User: Here are the sequences I'd like to understand, starting with the target, the citrate lyase acyl carrier protein from bacteria.
Target: MEIIKDALAGTLESSDVMVRIGPCDEPGIHLELESLVKQQFGNAIERVARETLAKLGVERAHVVIDDKGALECVLRARVQAAVMRAAEQTEIQWGAI
The binder is a nanobody, numbered sequentially along its chain.
Starting binder: QVQLQESGGGLVQAGGSLRLSCAVSGSTSSPYYMGWYRQAPGKQREFVASIDIRGRTRYRDSVKGRFTISRDNAKNTVYLQMNSLKPEDTAVYYCNAHIYSESSPDGWEDYWGQGTQVTVSS

Here is the predicted structure of the unmutated complex.
């Protein structure tokens, strides 16, 4: 999926996460993370976000994550919602399998 | 009703400067994210710059160092200071804001201004 505009999903409330995704001129996922638990869980948060983006076929984006202690399933859902909005999808899709 | 009003566009010589403004009215919440996009004739709309509620900024590579985005939360206004303008900066510039709404099913509403023309002559 191609990221063509900035989009947001989630909130800054306790146990939630705000995910912002925008277009990027350079290849790859350029991720910035803020988290209440960054020192302890930051690597896991980043890994889940990058895995989710890879499954969605996002090859270039600028991503900002503001985590307030979200569960991993919440993080995945917010990343997916942000991608769908930012791709203006886009609907398209389900073309595969 | 939320409205975005751009201003500050115009005709300028290459190497000159312009300052764009975008005022948000009709919102009970401050925007979490505001940005500028531009569209030249015959081209797709492209990202220019953005600023989030924490003041974190991002720029398209071709404008980095020449353009500066800022916001005034008291006025719900975002600015784009454009220095060292080049003919390739000629476009209609659009303001964009993402505002949280409790009445929205997905929590976010995406708003666009009508655009302001920037023309840079050589």
């Amino acid at each position: 999926m191609e990221i063509i505009k900035d989009a947001l999903a989630g909130t800054l409330e306790s146990s939630d996460v705000m995910v912002r995704i925008g277009p990027c001129d350079e290849p790859g996922i350029h991720l910035e993370l803020e988290s209440l638990v960054k020192q302890q869980f930051g690597n896991a948060i980043e890994r889940v976000a990058r895995e989710t983006l890879a499954k969605l076929g996002v090859e270039r984006a600028h991503v900002v994550i503001d985590d307030k202690g979200a569960l991993e399933c919440v993080l995945r859902a917010r990343v997916q919602a942000a991608v769908m909005r930012a791709a203006e999808q886009t609907e398209i899709q389900w073309g595969a399998i | 009703q939320v409205q975005l009003q751009e201003s500050g566009g115009g005709l300028v010589q290459a190497g000159g400067s312009l300052r764009l403004s975008c005022a948000v009215s009709g919102s009970t919440s401050s925007p979490y994210y505001m940005g500028w996009y531009r569209q030249a004739p015959g081209k797709q709309r492209e990202f220019v710059a953005s600023i989030d509620i924490r003041g974190r900024t991002r720029y398209r590579d071709s404008v980095k160092g020449r353009f500066t985005i800022s916001r005034d939360n008291a006025k719900n206004t975002v600015y784009l200071q454009m220095n060292s303008l080049k003919p390739e900066d000629t476009a209609v510039y659009y303001c964009n804001a993402h505002i949280y709404s409790e009445s929205s099913p997905d929590g976010w509403e995406d708003y666009w201004g009508q655009g302001t023309q920037v023309t840079v002559s050589s």
Where does it sit on the target?

Model: Every structure and every outcome here is inferred from computed models, and nothing was measured. In the model, the nanobody covers target strand residues A7, L8, A9, M18 and R20, with H62 beside them. Around these lie the loop residues K5, D6, P23 and D25, and the helix residue R85. The patch is mixed: greasy at L8 and M18, positive at K5, R20 and R85, negative at D6 and D25. Binder loops CDR1, CDR2 and CDR3 all take part, along with some framework residues.

User: Take the first step: R to M at position 56 in CDR2, with D to T at position 110 in CDR3. What were the old residues doing?

Model: Binder R56 forms salt bridges with the target's E32 and D66, though it also sits near the like-charged R20. Binder D110 pairs with the target's K5. With both edits, the design ranks worse, and the starting design remains the best design so far. The new pose is too uncertain to read contacts from. Neither M nor T carries a charge, so lost salt bridges are a likely reason, but the two edits can't be separated.

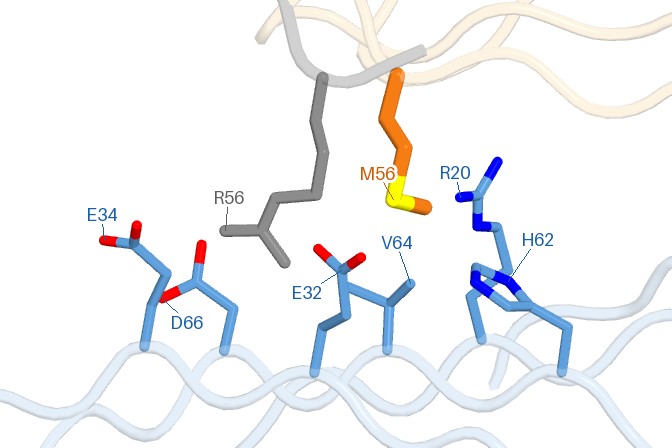
R to M at position 56, with the old side chain in gray, the new one in orange and target residues, including R20, E32 and D66, in blue. Dashes in these pictures mark polar contacts in a single prediction; a bond that most other predictions lack is treated as absent in the text.

User: Next, R to Q at position 56, R to S at position 58 and H to K at position 98. What is at stake?

Model: R56 has the salt bridges just described. R58, also in CDR2, pairs with the target's D6, hydrogen-bonds to H62 and to the backbone of P23, and packs against H62. H98, in CDR3, hydrogen-bonds to the backbone of D6 and packs on A7 and L8. Together the edits are predicted to impair binding, so they are dropped. The model gives no dependable pose. Two positive charges vanish from CDR2, which may matter, but no edit can be singled out.

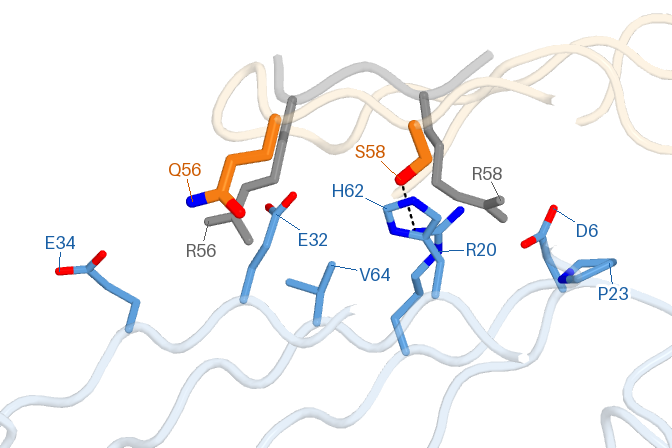
R to S at position 58 and R to Q at position 56, near target residues D6, R20, E32 and H62.

User: What about Y to L at position 100 together with D to E at position 110?

Model: Binder Y100, in CDR3, has no lasting contact with the target, while D110 holds its salt bridge to K5. The pair ranks about level with the best design so far, which stays unchanged. E110 keeps the salt bridge to K5, probably because it keeps the negative charge. L100 still finds no steady partner, and R58 now also lies near the like-charged R20.

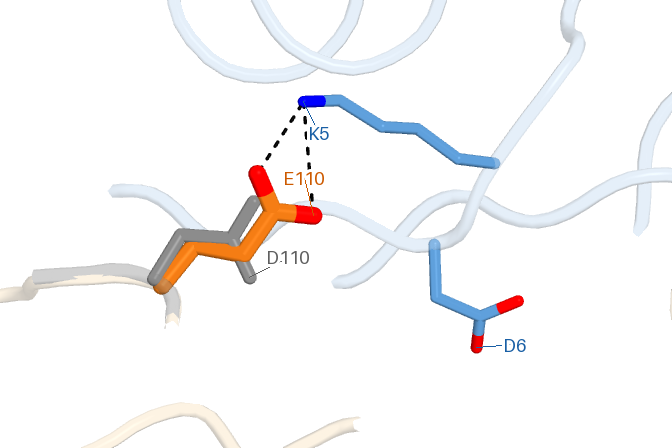
D to E at position 110, near target residues K5 and D6.

User: Then Y to S at position 32, R to Y at position 56 and Y to E at position 100?

Model: Y32, in CDR1, packs on the target's L8 and M18. R56 has its salt bridges to E32 and D66, and Y100 has no steady contact. The combination is computed to be unfavorable and is not kept. Its contacts can't be read with confidence. S32 is much smaller than Y and offers less surface to L8 and M18, which could contribute, but the blame can't be divided among the edits.

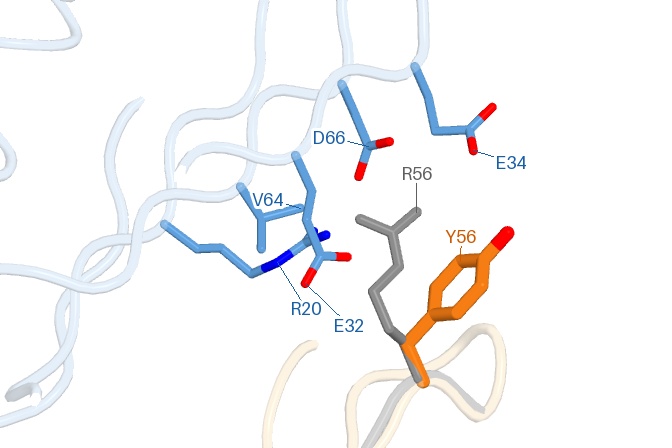
R to Y at position 56, with the variant laid onto the earlier design's pose, near target residues R20, E32 and D66.

User: Now a single edit, R to Y at position 58. Does the arginine's long list of contacts matter?

Model: That list is the salt bridge to D6, the hydrogen bonds to H62 and the backbone of P23, and the packing on H62. Replacing it is predicted to leave binding about the same, so the best design so far stands. Y58 packs on R20 and H62, and this aromatic contact may make up for the lost charge. Elsewhere, S50 gains a hydrogen bond to R20, binder residues R45 and W112 reach the target's W94, and H98 loses its bond to the backbone of D6.

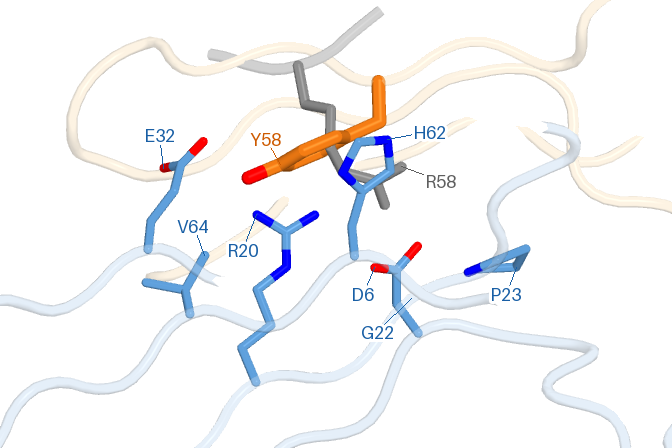
R to Y at position 58, near target residues D6, R20, P23 and H62.

User: Another single edit: Y to K at position 33. What does that tyrosine touch?

Model: Y33, in CDR1, hydrogen-bonds to the target's D6 and packs on D6 and R20. With K there, the design ranks lower and the edit is dropped. The pose is unclear. K could in principle pair with D6, but it also brings a positive charge close to R20, a plausible cause of trouble.

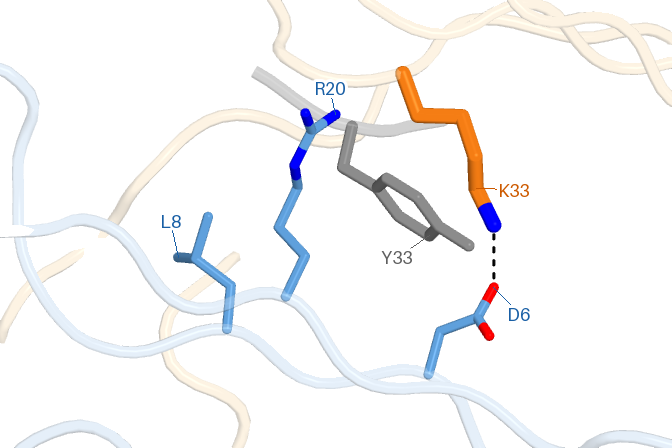
Y to K at position 33, near target residues D6, L8 and R20.

User: And S to D at position 50 with R to S at position 56?

Model: S50, in CDR2, makes only a light contact with the target's D6, while R56 pairs with E32 and D66. The double edit is predicted to diminish binding, and the best design so far is unchanged. No contacts can be trusted in the new model. The edits put a negative charge near D6 and remove a positive one near E32 and D66; either could hurt, and this step doesn't say which.

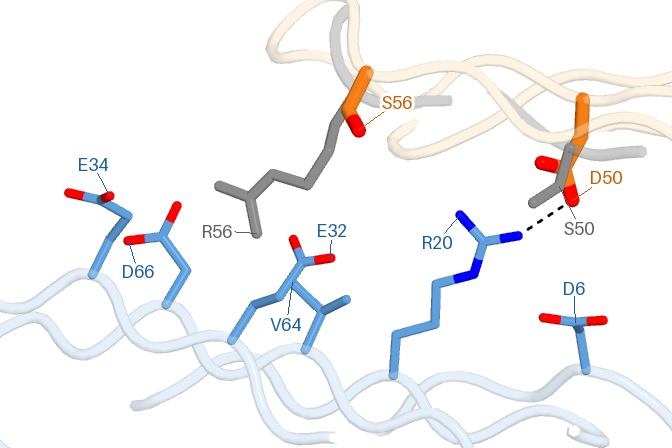
R to S at position 56 and S to D at position 50, near target residues D6, R20, E32 and D66.

User: Next come Y to R at position 33, S to T at position 50 and D to T at position 52.

Model: Y33 bonds to D6 and packs on D6 and R20, S50 only grazes D6, and D52, in CDR2, packs on R20 and forms a salt bridge with it. This trio ranks worse and is set aside, again without a reliable pose. Around R20, the edits add a positive charge and remove a negative one, an unpromising exchange on charge alone. The individual shares remain unknown.

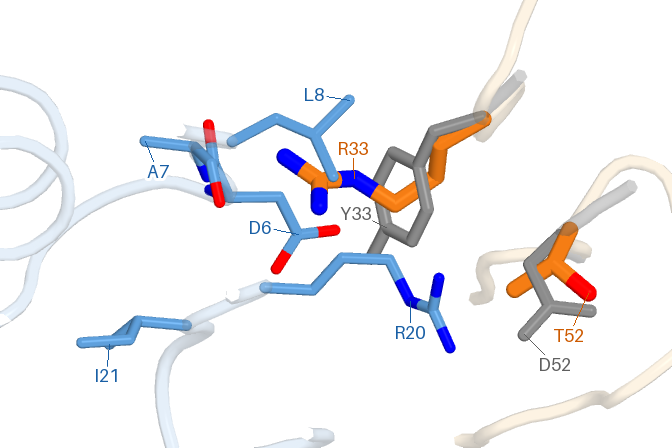
Y to R at position 33 and D to T at position 52, with the variant laid onto the earlier design's pose, near target residues D6, L8 and R20.

User: How does H to Y at position 98 do by itself?

Model: H98 hydrogen-bonds to the backbone of the target's D6 and packs on A7 and L8. Y98 is modelled with those same contacts, and the predicted outcome is essentially a tie, so the edit isn't carried forward. Both side chains are aromatic and can hydrogen-bond, which probably explains why they are interchangeable here.

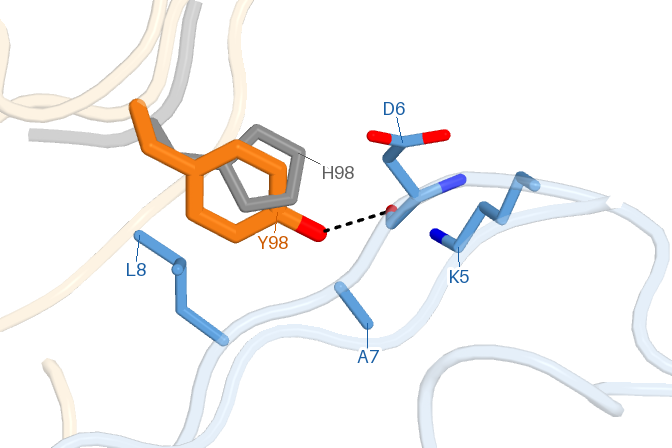
H to Y at position 98, near target residues K5, D6, A7 and L8.

User: Y to W at position 32, R to H at position 58 and D to E at position 106?

Model: Y32 packs on L8 and M18, R58 serves D6, P23 and H62, and D106, in CDR3, pairs with the target's R85. All told, the step is computed to be neutral, and the best design so far stays put. W32 keeps the old packing and adds L12, E106 keeps the salt bridge to R85 and packs on it, and H58 retains only the packing on H62. R54 also gains a salt bridge to D66. Gains may be offsetting losses.

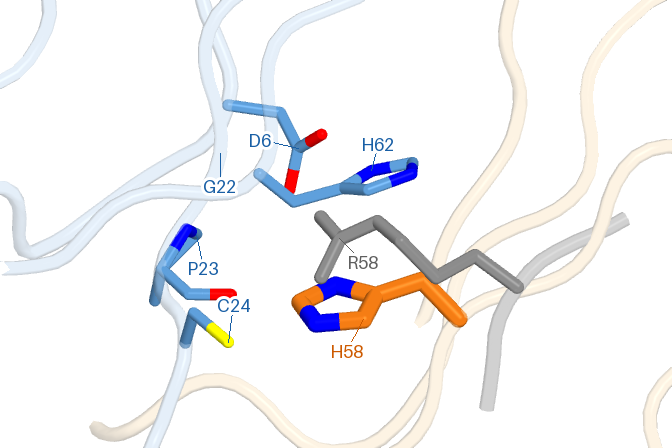
R to H at position 58, near target residues D6, P23, C24 and H62.

User: Back to position 33, this time Y to L. The tyrosine's bond to D6 would go, wouldn't it?

Model: It does; Y33 had that hydrogen bond plus packing on D6 and R20. Even so, the edit is predicted to boost binding by a large margin, and L33 is carried forward in the new best design so far. L33 packs on D6, L8 and R20, and S50 now hydrogen-bonds to both D6 and R20. H98 no longer packs on A7. A likely reason is that an uncharged, greasy side chain suits L8. As the only edit in the step, it earns the credit.

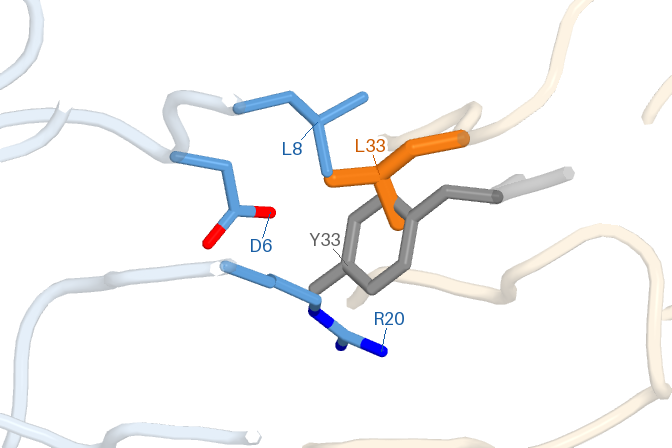
Y to L at position 33, near target residues D6, L8 and R20.

User: Building on L33, what about Y to S at position 32 and S to D at position 50?

Model: In this design Y32 packs on L8, and S50 hydrogen-bonds to D6 and R20. The pair ranks far worse, so neither edit is kept. S32 hardly reaches L8. D50 forms a salt bridge with R20 but crowds the like-charged D6. R56 loses a salt bridge to E34 and H98 its bond to the backbone of D6, though Y37 gains a hydrogen bond to D6 and R60 packs on D25. Lost packing and charge repulsion are both candidates.

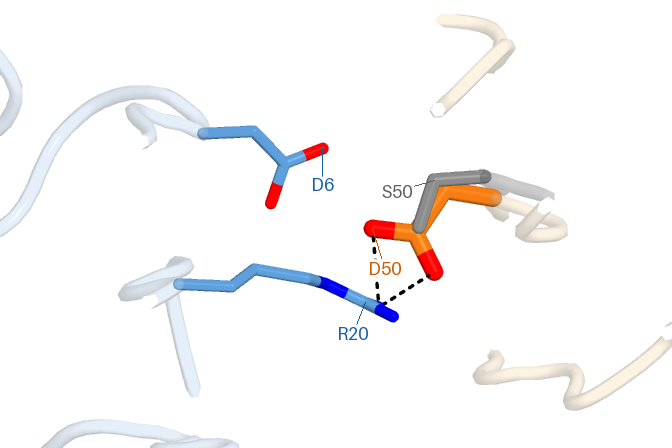
S to D at position 50, near target residues D6 and R20.

User: R to Y at position 54 and D to F at position 110?

Model: R54, in CDR2, forms salt bridges with the target's E34 and D66, and D110 has its salt bridge with K5. The combination is predicted to impair binding, and the best design so far holds. Y54 finds no steady contact, F110 packs on K5 without pairing with it, and S50 loses its bond to D6. The edits swap charged groups for uncharged ones, the probable weakness, though its source can't be pinned to either position.

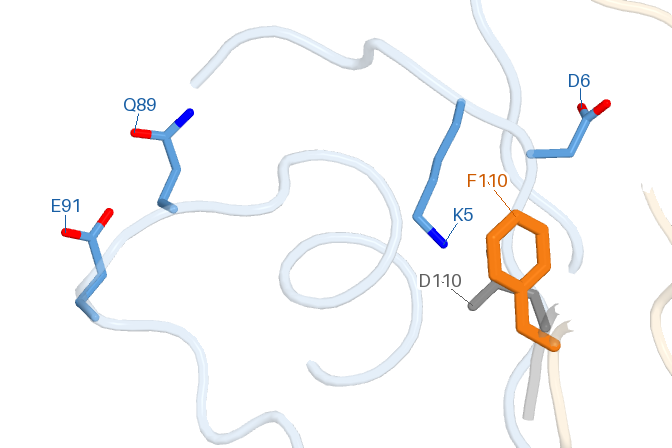
D to F at position 110, near target residues K5, D6, Q89 and E91.

User: If grease helped at 33, how about S to L at position 50?

Model: S50 is the residue hydrogen-bonding to D6 and R20. This single edit ranks far lower and is rejected. L50 packs on D6 but has lost both bonds. Y37 picks up a hydrogen bond to D6, while D61 stops packing on D25. The simplest inference is that a nonpolar side chain can't satisfy the charged pair S50 was serving.

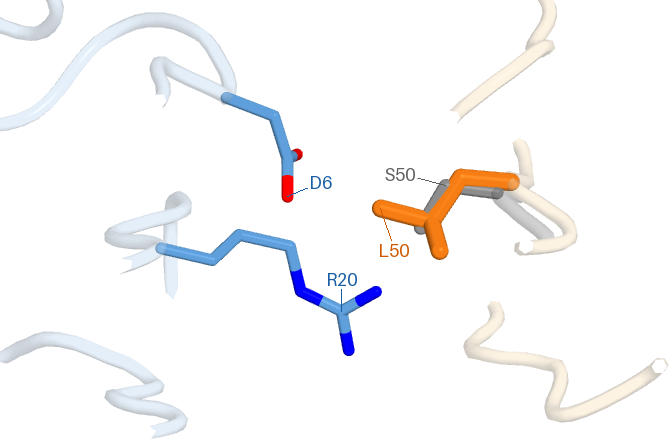
S to L at position 50, near target residues D6 and R20.

User: L to R at position 33, D to K at position 52 and D to W at position 106?

Model: L33 packs on D6, L8 and R20. D52 has a salt bridge with R20, and D106 has one with R85, along with packing and a hydrogen bond from its own backbone. Changing all of them is computed to be strongly unfavorable, and nothing is carried forward. The pose can't be relied on. K52 and R33 would both place positive charge near R20, so repulsion is a fair guess, with no way to apportion it.

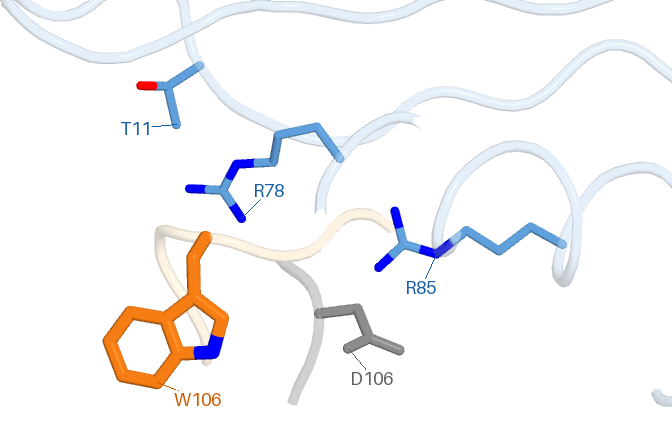
D to W at position 106, with the variant laid onto the earlier design's pose, near target residues T11, R78 and R85.

User: S to E at position 50 with D to V at position 106?

Model: S50 bonds to D6 and R20; D106 pairs with R85 and packs on it. The two edits leave the predicted ranking roughly where it was, and they aren't adopted. E50 pairs with R20 but lies near the like-charged D6. V106 packs on A9 and R85, with a backbone-to-backbone hydrogen bond to G10. Y37 gains a bond to D6 and W108 a backbone bond to R85, while H98 loses its bond to the backbone of D6. New packing may be compensating for the lost salt bridge.

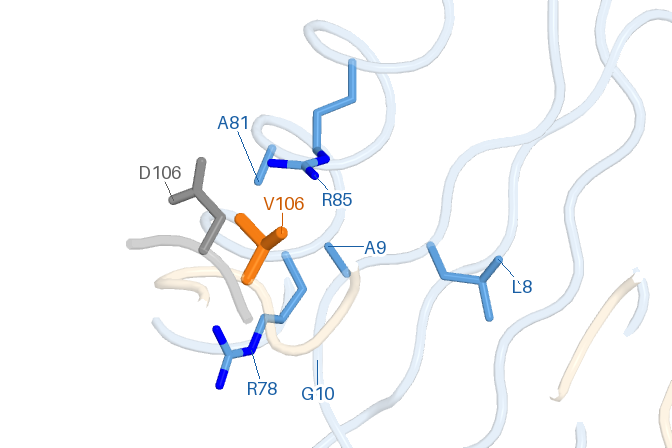
D to V at position 106, near target residues L8, A9, G10 and R85.

User: E at position 50 again, now with R to Y at position 54 and R to S at position 58?

Model: S50 has its bonds to D6 and R20, R54 its salt bridges to E34 and D66, and R58 its contacts with D6, P23 and H62. This version ranks far worse and is discarded. E50 behaves as in the previous step, Y54 just brushes L12, and S58 keeps only a hydrogen bond to H62. R56 also loses its salt bridge to E34. Losing positive charge from CDR2 is the likelier problem, though 54 and 58 aren't tested apart.

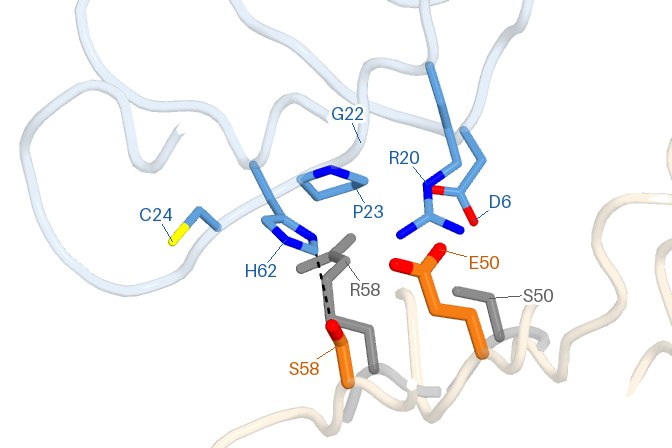
R to S at position 58 and S to E at position 50, near target residues D6, R20, P23 and H62.

User: H to L at position 98 and E to R at position 102?

Model: H98 hydrogen-bonds to the backbone of D6 and packs on D6 and L8, while E102, in CDR3, has no steady contact. The pair ranks better, and both edits join the best design so far. L98 packs on D6, A7 and L8, which suits a greasy side chain, but R102 still touches nothing steadily and the whole pose shifts. W112 gains packing on K5; R54 loses its salt bridge to E34, and D106 its packing on R85. The contacts favor L98 as a contributor without proving it.

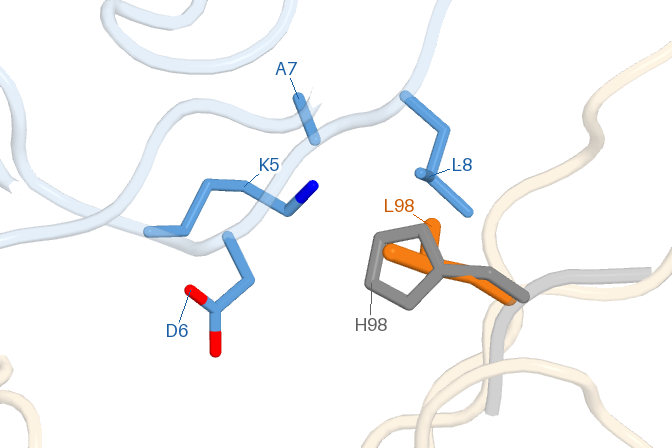
H to L at position 98, near target residues K5, D6, A7 and L8.

User: And Y to L at position 100, S to A at position 104 and W to V at position 108?

Model: Y100 and S104 have no steady contacts. W108, in CDR3, packs on L8, A9 and M18 and hydrogen-bonds to the backbone of G10. The trio is predicted to improve binding, and all of it is carried forward. L100 now packs on M18. V108 packs on L8, with a backbone hydrogen bond to R85, and A104 stays out of contact. R102 gains a salt bridge to E13, and D106 packs on R85 and bonds backbone to backbone with G10. Against that, Y32 loses M18, D52 its salt bridge to R20 and R58 its salt bridge to D6. A smaller V108 may leave room for the rearrangement, but the credit is shared.

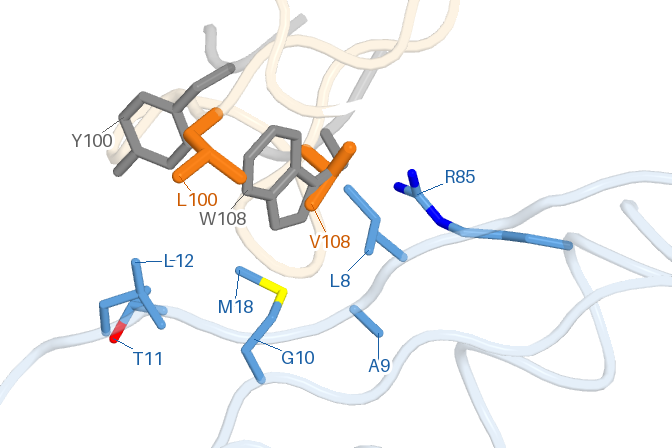
W to V at position 108 and Y to L at position 100, near target residues L8, G10, M18 and R85.

User: So which design comes out on top?

Model: This last one, which ranks far better than the start. It carries L33, L98, L100, R102, A104 and V108.
Final binder: QVQLQESGGGLVQAGGSLRLSCAVSGSTSSPYLMGWYRQAPGKQREFVASIDIRGRTRYRDSVKGRFTISRDNAKNTVYLQMNSLKPEDTAVYYCNALILSRSAPDGVEDYWGQGTQVTVSS

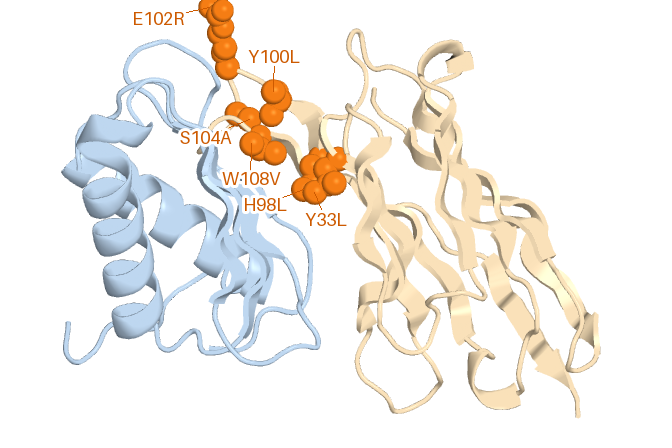
The whole final complex, with the target in pale blue, the binder in pale orange and the side chains that differ from the start as orange spheres.

User: What does this target want from a binder?

Model: The predictions favor greasy side chains over the target's L8 strand. L at position 33 has the clearest support, since it was tested alone; K did worse there, and R appeared only in losing combinations. L98 and L100 sit in improved designs, but always with other edits, and Y at 98 is an even trade for H. Y or W at position 32 keeps packing on L8, while both steps with S there lost.

Around D6 and R20, position 50 favors a small polar residue. S bonds to both, L alone is strongly unfavorable, D appeared only in losing steps, and E gave mixed results. At position 52, avoid adding positive charge beside R20, though the evidence comes from combined edits and the final design no longer has D52's salt bridge.

At the edges, the models favor matching charges. Position 110 wants an acid for K5: E holds even, while T and F came in losing steps. Position 106 suits an acid facing R85, and V was tolerated alongside E50. R102 pairs with E13 in the final design. Position 58 needs contact with H62, which R, Y or H can provide; S appeared only in losing steps. Every step that replaced R56 ranked worse, always with other edits, so keeping it is the cautious choice.